The target was an HxlR-type helix-turn-helix domain protein from the archaeal group Candidatus Bathyarchaeota. Its binding site was largely helical and combined the very start of the chain with a stretch near the far end.

Target sequence: MTPKELKEDLKNLEDNFNFIFQKWSLEILYTLLLKNTAGFGDIKKILEVNSRTLSDKLKMLAKHNYITRKVDSGPPLRVEYSLTRKGKDTVLLALPLLYYSTSV

Starting design, a 75-residue minibinder: MSELEKEKEEYYEILEGMRDTLLDALEFFEKGIMKEISGSPDEAKKEFLDMVEYVRELIMEIYNNYKEKIENLED

Folding the sequences together gives this model.
Amino acid sequence: MTPKELKEDLKNLEDNFNFIFQKWSLEILYTLLLKNTAGFGDIKKILEVNSRTLSDKLKMLAKHNYITRKVDSGPPLRVEYSLTRKGKDTVLLALPLLYYSTSV
Amino acid sequence: MSELEKEKEEYYEILEGMRDTLLDALEFFEKGIMKEISGSPDEAKKEFLDMVEYVRELIMEIYNNYKEKIENLED
């Protein structure tokens, strides 16, 4: 690995970090941490976020491997979201930082 | 000192600073929450402390991974 390659890795990490601090990202992950699994309607109700915003953010969180989307094929058809290991680790790492920044 | 060694030293300083900041925030979080839950059942306090230890290990894993990347830098 060259210094250039390491610098590129760190920039990619920074870009993902900036994404996760956009509005709703951590709030969704924290909701799923507490609920273990939740549907679209449940998340929408808890966070009081409009459907378009929530749908877009859930798609981006899934794309970046923070959450998984699972379709339960029973009647009615249900879509459930849950944290990946990356998503769980991310929100757990964020809590101490948020606590620190609001208390000092 | 070679240019590569100078770059490694800069990266080590950044990495260690990030590690220390995260560990300090975690310790502050641990002590603060433990005060807030001092009256809670022992099982709840243990679950929280287990979570803190899990997060400490995550921080150290991230640190060690990037430390190894810095050690293996080549021109």
């Amino acid at each position: 690995m060259t210094p250039k390659e390491l610098k590129e890795d760190l920039k990619n990490l920074e870009d993902n970090f900036n994404f996760i601090f956009q509005k709703w990202s951590l709030e969704i992950l924290y909701t799923l941490l507490l609920k273990n699994t939740a549907g679209f309607g449940d998340i929408k109700k808890i966070l009081e976020v409009n459907s378009r915003t929530l749908s877009d953010k859930l798609k981006m969180l899934a794309k970046h491997n923070y959450i998984t989307r699972k379709v339960d094929s029973g009647p009615p058809l249900r879509v459930e979201y849950s944290l990946t290991r990356k998503g769980k680790d991310t929100v757990l790492l964020a809590l101490p930082l948020l606590y620190y920044s609001t208390s000092v | 000192m070679s240019e590569l060694e100078k770059e490694k030293e800069e990266y080590y300083e950044i990495l260690e600073g990030m590690r220390d900041t995260l560990l300090d925030a975690l310790e502050f979080f641990e002590k603060g929450i433990m005060k807030e839950i001092s009256g809670s059942p022992d099982e709840a306090k243990k679950e929280f402390l287990d979570m803190v230890e899990y997060v400490r290990e995550l921080i150290m894993e991230i640190y060690n991974n990037y430390k190894e990347k810095i050690e293996n830098l080549e021109d």

The binder's first helix lay against target P3 and L6 at one end and target P96, Y99 and Y100 at the other. Its second helix covered target D89, L92 and L93, then ran into a loop beside target M1. All structures and outcomes here were computed rather than measured, with each edit judged by how a model rated the interface.

The first design, carrying F28->G, was predicted to be less able to bind the target. Binder F28, in the first helix, had rested against target Y99, Y100, S103 and V104. With glycine there, the model could not place the binder reliably. Glycine offers no side chain to cover that patch and also tends to destabilize helices, so either effect could have contributed. The starting sequence remained the working design.

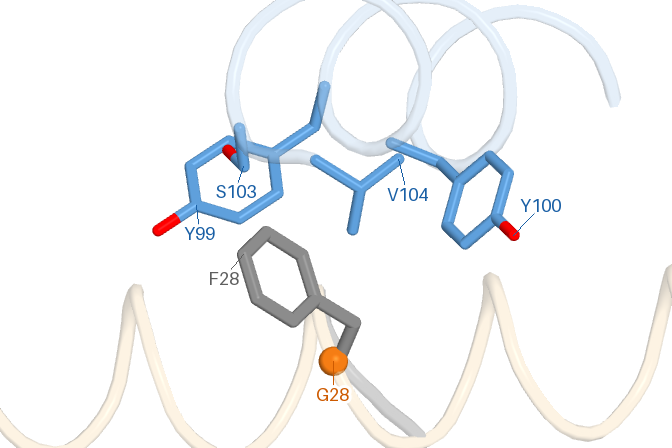
Binder F28->G beside target Y99, Y100, S103 and V104, with the old residue in gray, the new one in orange and the target's residues in blue. These views use one predicted model apiece and draw its polar contacts as dashes; only those that persist from model to model count as bonds in the text.

The sequence containing L4->F bound with about the same predicted tightness. Near the start of the first helix, leucine and phenylalanine both met target P3, while binder E7 lost its contact with that proline. The larger ring found no new partner, and the edit was dropped.

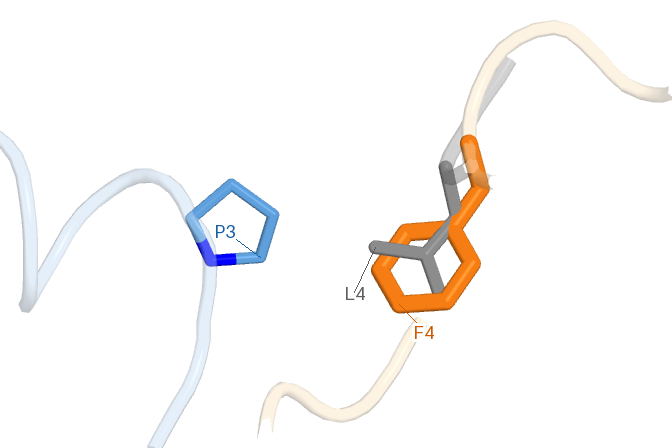
Binder L4->F beside target P3.

With L22->F, the modelled complex was tighter than with the working design. Binder L22, midway along the first helix, had made no consistent contact with the target. Phenylalanine just grazed target L93, and binder Y66 lost contact with target L10. These changes hardly explain the gain, although the ring may have filled space at the edge of the interface. F22 entered the working design.

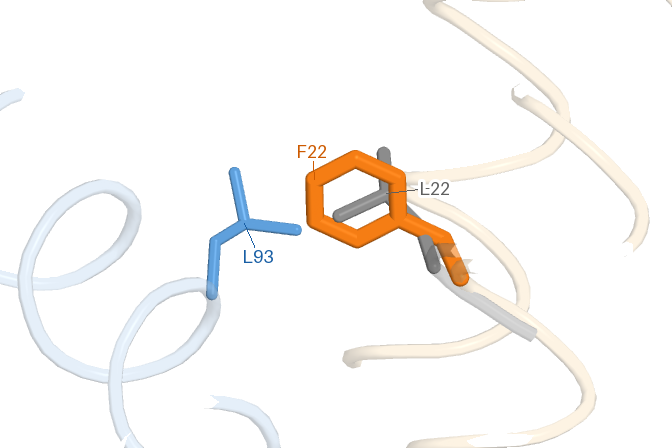
Binder L22->F near target L93.

Introducing I33->Y and L73->F together lowered the predicted affinity. In the first helix, binder I33 had sat against target Y99, which the tyrosine only brushed. In the loop, F73 met the same target residues as the leucine had: M1, T2, P3 and L6. New contacts, from binder F29 to target L95 and a hydrogen bond from binder E36 to target Y99, did not make up the difference. Either ring may have fitted poorly, and neither was kept.

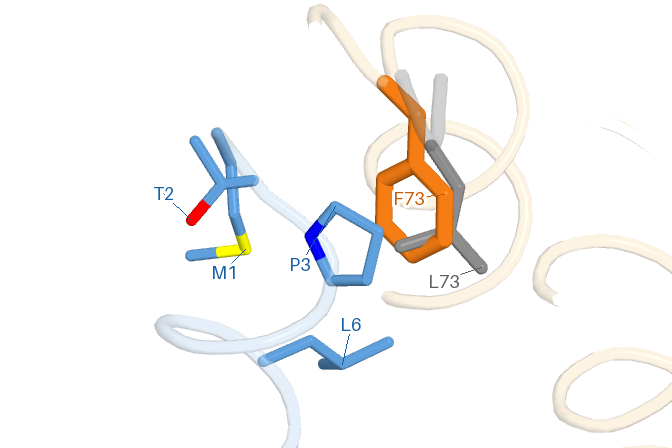
Binder L73->F, one of the paired edits, beside target M1, T2, P3 and L6.

The V55->W variant was predicted to be far less able to bind. Binder V55, in the second helix, had nestled against target L92, and with tryptophan the model found no dependable arrangement for the complex. A spot suited to a small branched side chain probably had no room for so large a ring system. Valine stayed.

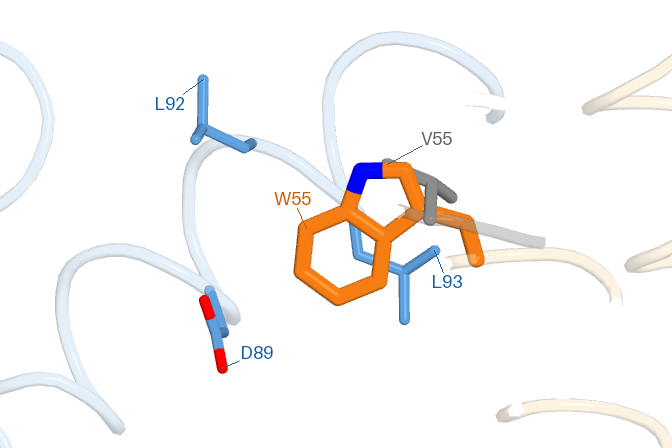
Binder V55->W near target D89, L92 and L93.

The sequence containing Y11->F bound more tightly in the prediction. Binder Y11, in the first helix, had contacted only target L6, whereas phenylalanine reached P3, L6, K7 and L10. Binder L4 gained contact with target P3 and binder E7 formed a salt bridge with target K7, though binder N72 lost a backbone hydrogen bond to target M1. Burying a hydroxyl without a partner is costly, so removing it plausibly let the ring settle into this mostly nonpolar patch. F11 joined F22 in the working design.

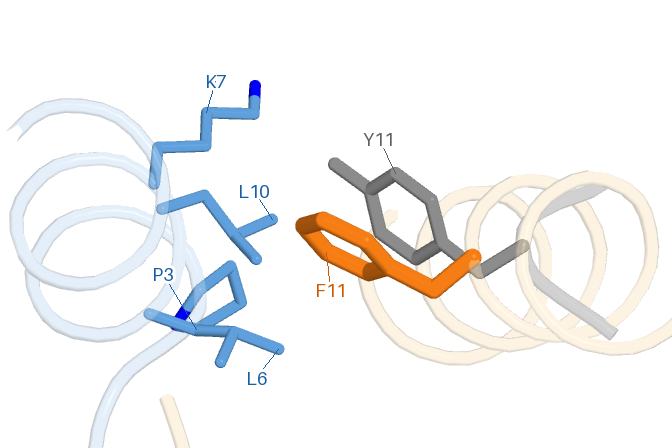
Binder Y11->F among target P3, L6, K7 and L10.

The complex bearing F11->Q was modelled as looser than that of the working design. Glutamine lost target P3 and only skimmed target L6, K7 and L10. A flexible, polar amide is a poor substitute for a broad hydrophobic face, which supported the idea that this patch preferred a nonpolar ring. F11 was retained.

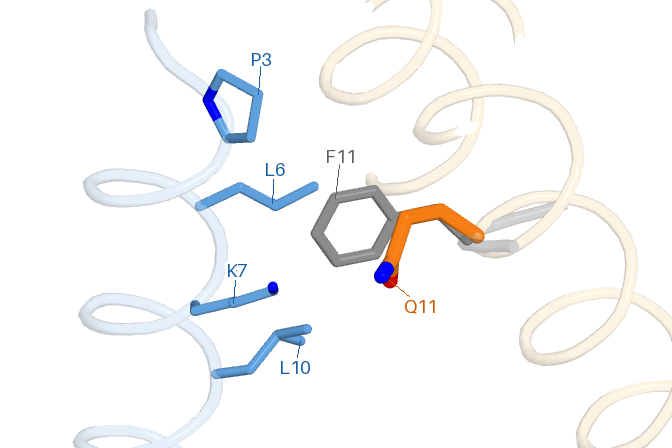
Binder F11->Q beside target P3, L6, K7 and L10.

Introducing F22->L with L58->V reduced the computed affinity. By now binder F22 leaned on target L97, and going back to leucine left no consistent contact. In the second helix, V58 still met target D89 and L93, as leucine had. Binder Y54 picked up target K88, binder I59 reached target L93, and binder E61 formed a salt bridge with target R85, all without rescuing the design. Undoing the earlier gain at position 22 was a plausible cause, but valine's share remained unknown. Both edits were discarded.

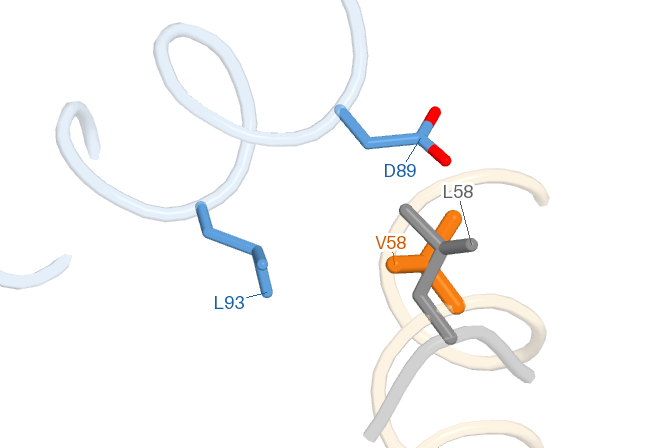
Binder L58->V, one of the paired edits, beside target D89 and L93.

The variant combining L4->F and F11->I was expected to be less able to bind. Binder position 4 again met target P3 with either side chain. Isoleucine at position 11 kept target P3, L6 and K7 but no longer reached L10. Since L4->F alone had made little difference in an earlier background, F11->I was the likelier cause, suggesting that this position needed a ring's reach as well as its hydrophobicity. The working design was unchanged.

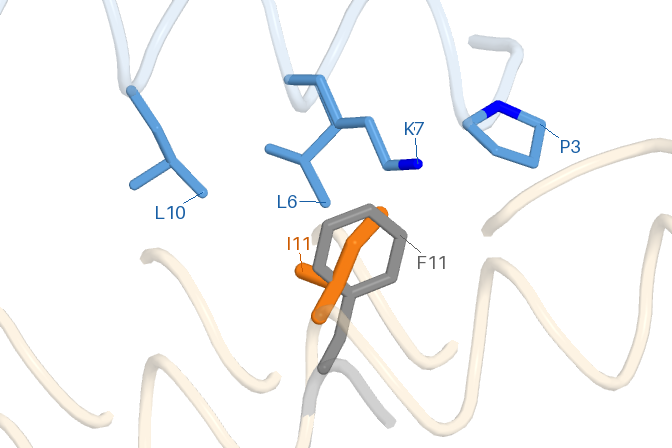
Binder F11->I, one of the paired edits, beside target P3, L6, K7 and L10.

The sequence containing Y54->F bound far more loosely in the model. Binder Y54, in the second helix, had lain against target D89 and L92 and hydrogen-bonded to D89. Phenylalanine kept only L92. This was the same chemical change that had helped at binder position 11, but here the hydroxyl had a carboxylate partner, and losing that bond probably accounted for the drop. Tyrosine stayed.

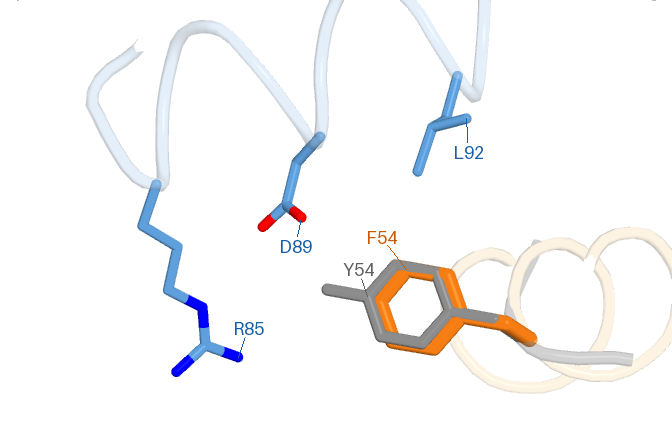
Binder Y54->F near target R85, D89 and L92.

With L73->I, the predicted complex was looser than with the working design. The loop isoleucine still met target T2, P3 and L6 but lost M1, and binder L4 slipped away from target P3. Isoleucine branches closer to the backbone than leucine does, and that shape may have suited the start of the target chain less well. L73 was kept.

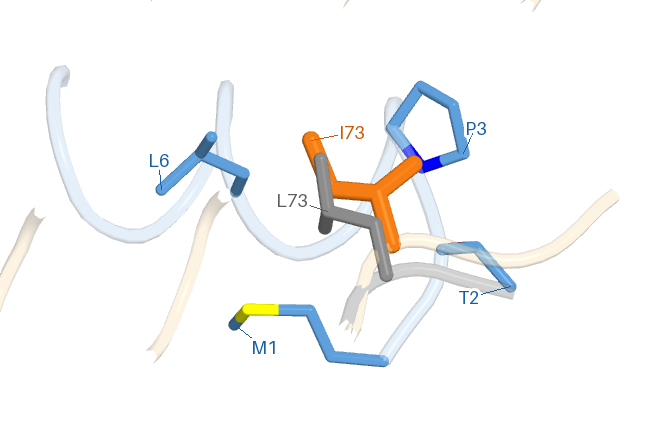
Binder L73->I beside target M1, T2, P3 and L6.

Introducing E74->I left the predicted affinity about where it was. This binder loop residue formed a backbone-to-backbone hydrogen bond with target M1 both before and after. Such a bond does not use the side chain, which probably explained why an acid could give way to a hydrophobic group so quietly. The edit was not adopted.

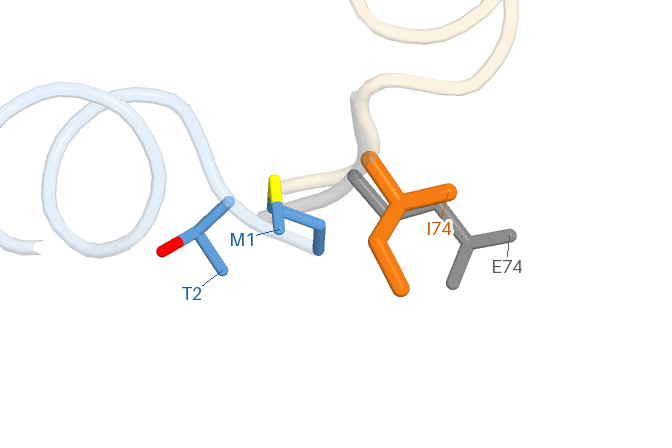
Binder E74->I beside target M1 and T2.

The variant with L58->F and E74->D was predicted to be far less able to bind. Binder F58 still contacted target D89 and L93, D74 kept the backbone bond to target M1, and binder V55 and I59 gained contact with target L93. The contacts alone did not explain the loss. Position 74 had just tolerated a more drastic swap, so crowding by the ring at 58 seemed more likely, though the edits were not tested separately. Neither was carried forward.

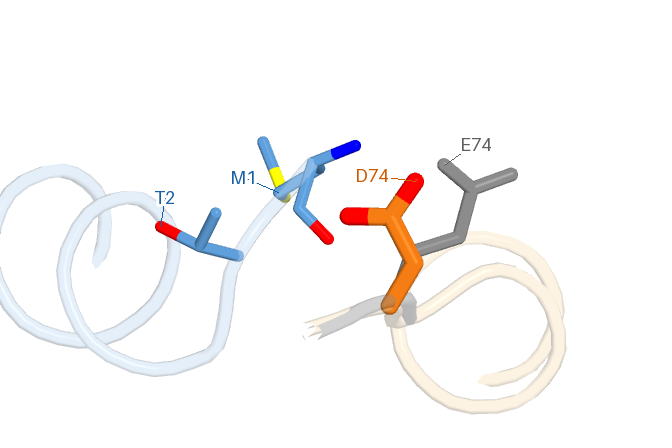
Binder E74->D, one of the paired edits, beside target M1 and T2.

The sequence containing T21->I and A25->F bound more tightly in the prediction. Both positions lay in the first helix. Binder A25 had scarcely reached target P96 and L97, whereas phenylalanine rested against both and extended to Y100. Position 21 made no consistent target contact with either side chain. The ring plausibly filled a hydrophobic gap, but isoleucine may have helped indirectly, so the gain belonged to the pair. Both entered the working design.

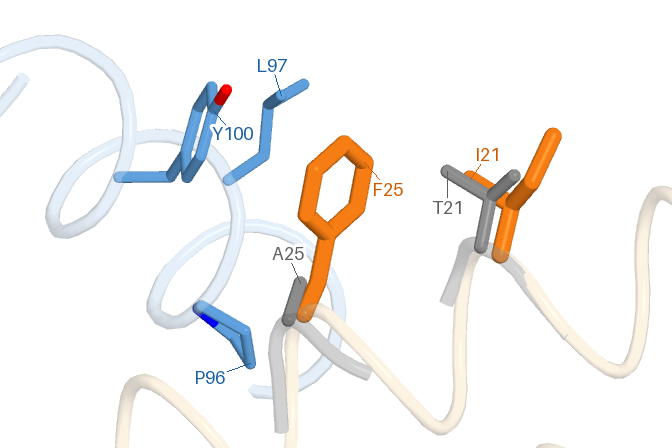
Binder A25->F and T21->I, with target P96, L97 and Y100.

The complex bearing G32->L was modelled as much looser than that of the working design. Binder G32, in the first helix, had been only just in contact with target Y99. Leucine pressed against that tyrosine, while binder F28 lost its own contact with it. The added bulk probably disrupted a close fit that glycine had allowed, so G32 stayed.

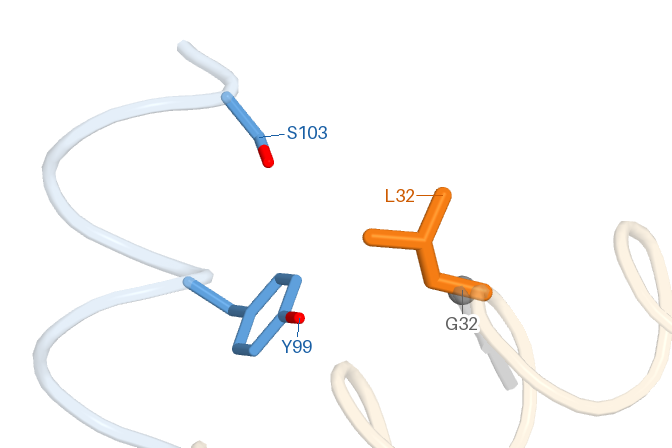
Binder G32->L near target Y99 and S103.

Introducing E74->K kept the computed affinity roughly unchanged. The backbone hydrogen bond from this loop position to target M1 survived the charge reversal, as it had survived isoleucine. The side chain again appeared to matter little, and glutamate was retained.

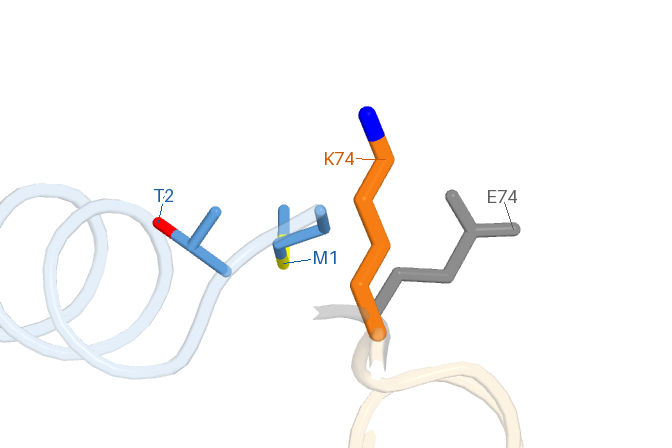
Binder E74->K beside target M1 and T2.

The E36->Q variant was predicted to be about as able to bind as the working design. In the first helix, glutamate and glutamine each made only glancing contact with target Y99. The charge at this peripheral position seemed to contribute little, and the edit was left out.

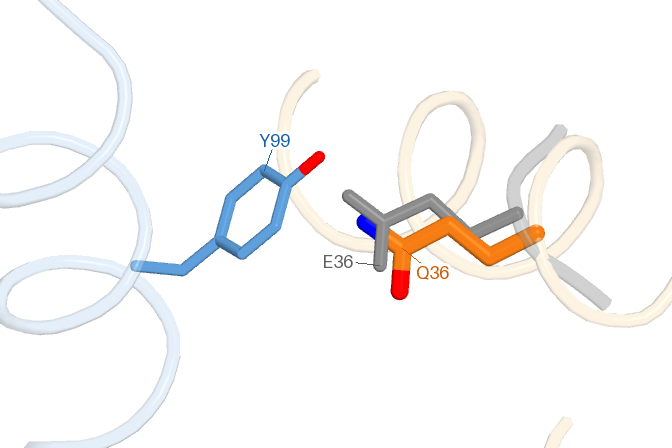
Binder E36->Q near target Y99.

The best design overall carried Y11->F, T21->I, L22->F and A25->F, all in the first helix. It was predicted to bind far better than the starting design, and the model was confident in its interface.

Final sequence: MSELEKEKEEFYEILEGMRDIFLDFLEFFEKGIMKEISGSPDEAKKEFLDMVEYVRELIMEIYNNYKEKIENLED

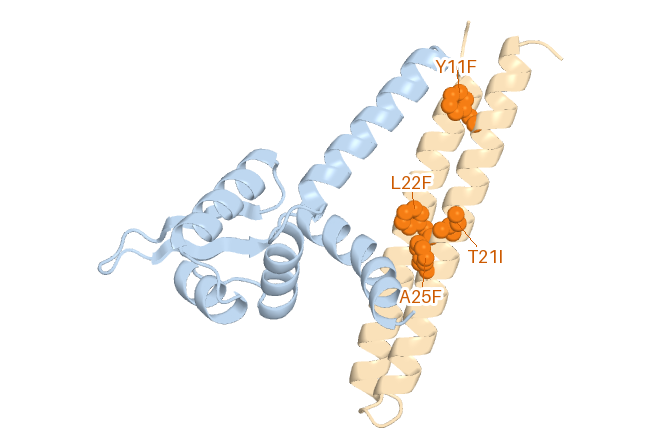
The whole final complex, with the target in pale blue, the binder in pale orange and the side chains that differ from the start as orange spheres.

For this target, the predictions favored a largely hydrophobic binding face with well-placed aromatic rings. On the first helix, that meant F11 against target P3, L6, K7 and L10, F25 (introduced with I21) against target P96, L97 and Y100, and F28 against target Y99, Y100, S103 and V104. Phenylalanine was also preferred to leucine at binder position 22, despite its modest direct contact. On the second helix, the models favored Y54, whose hydroxyl bonded to target D89, alongside the compact V55 and L58 over target L92 and L93. In the loop, leucine suited position 73 beside target M1, P3 and L6, while position 74 contributed through its backbone.

The predictions argued against adding bulk at binder positions 32 and 55, and probably 58, and against placing a polar group at 11, stripping the ring from 28 or removing the hydroxyl from 54. Binder positions 4, 36 and 74 tolerated the single edits tried. Larger side chains appeared to pay off where there was nonpolar space to fill, and to cost where the two proteins already fitted closely.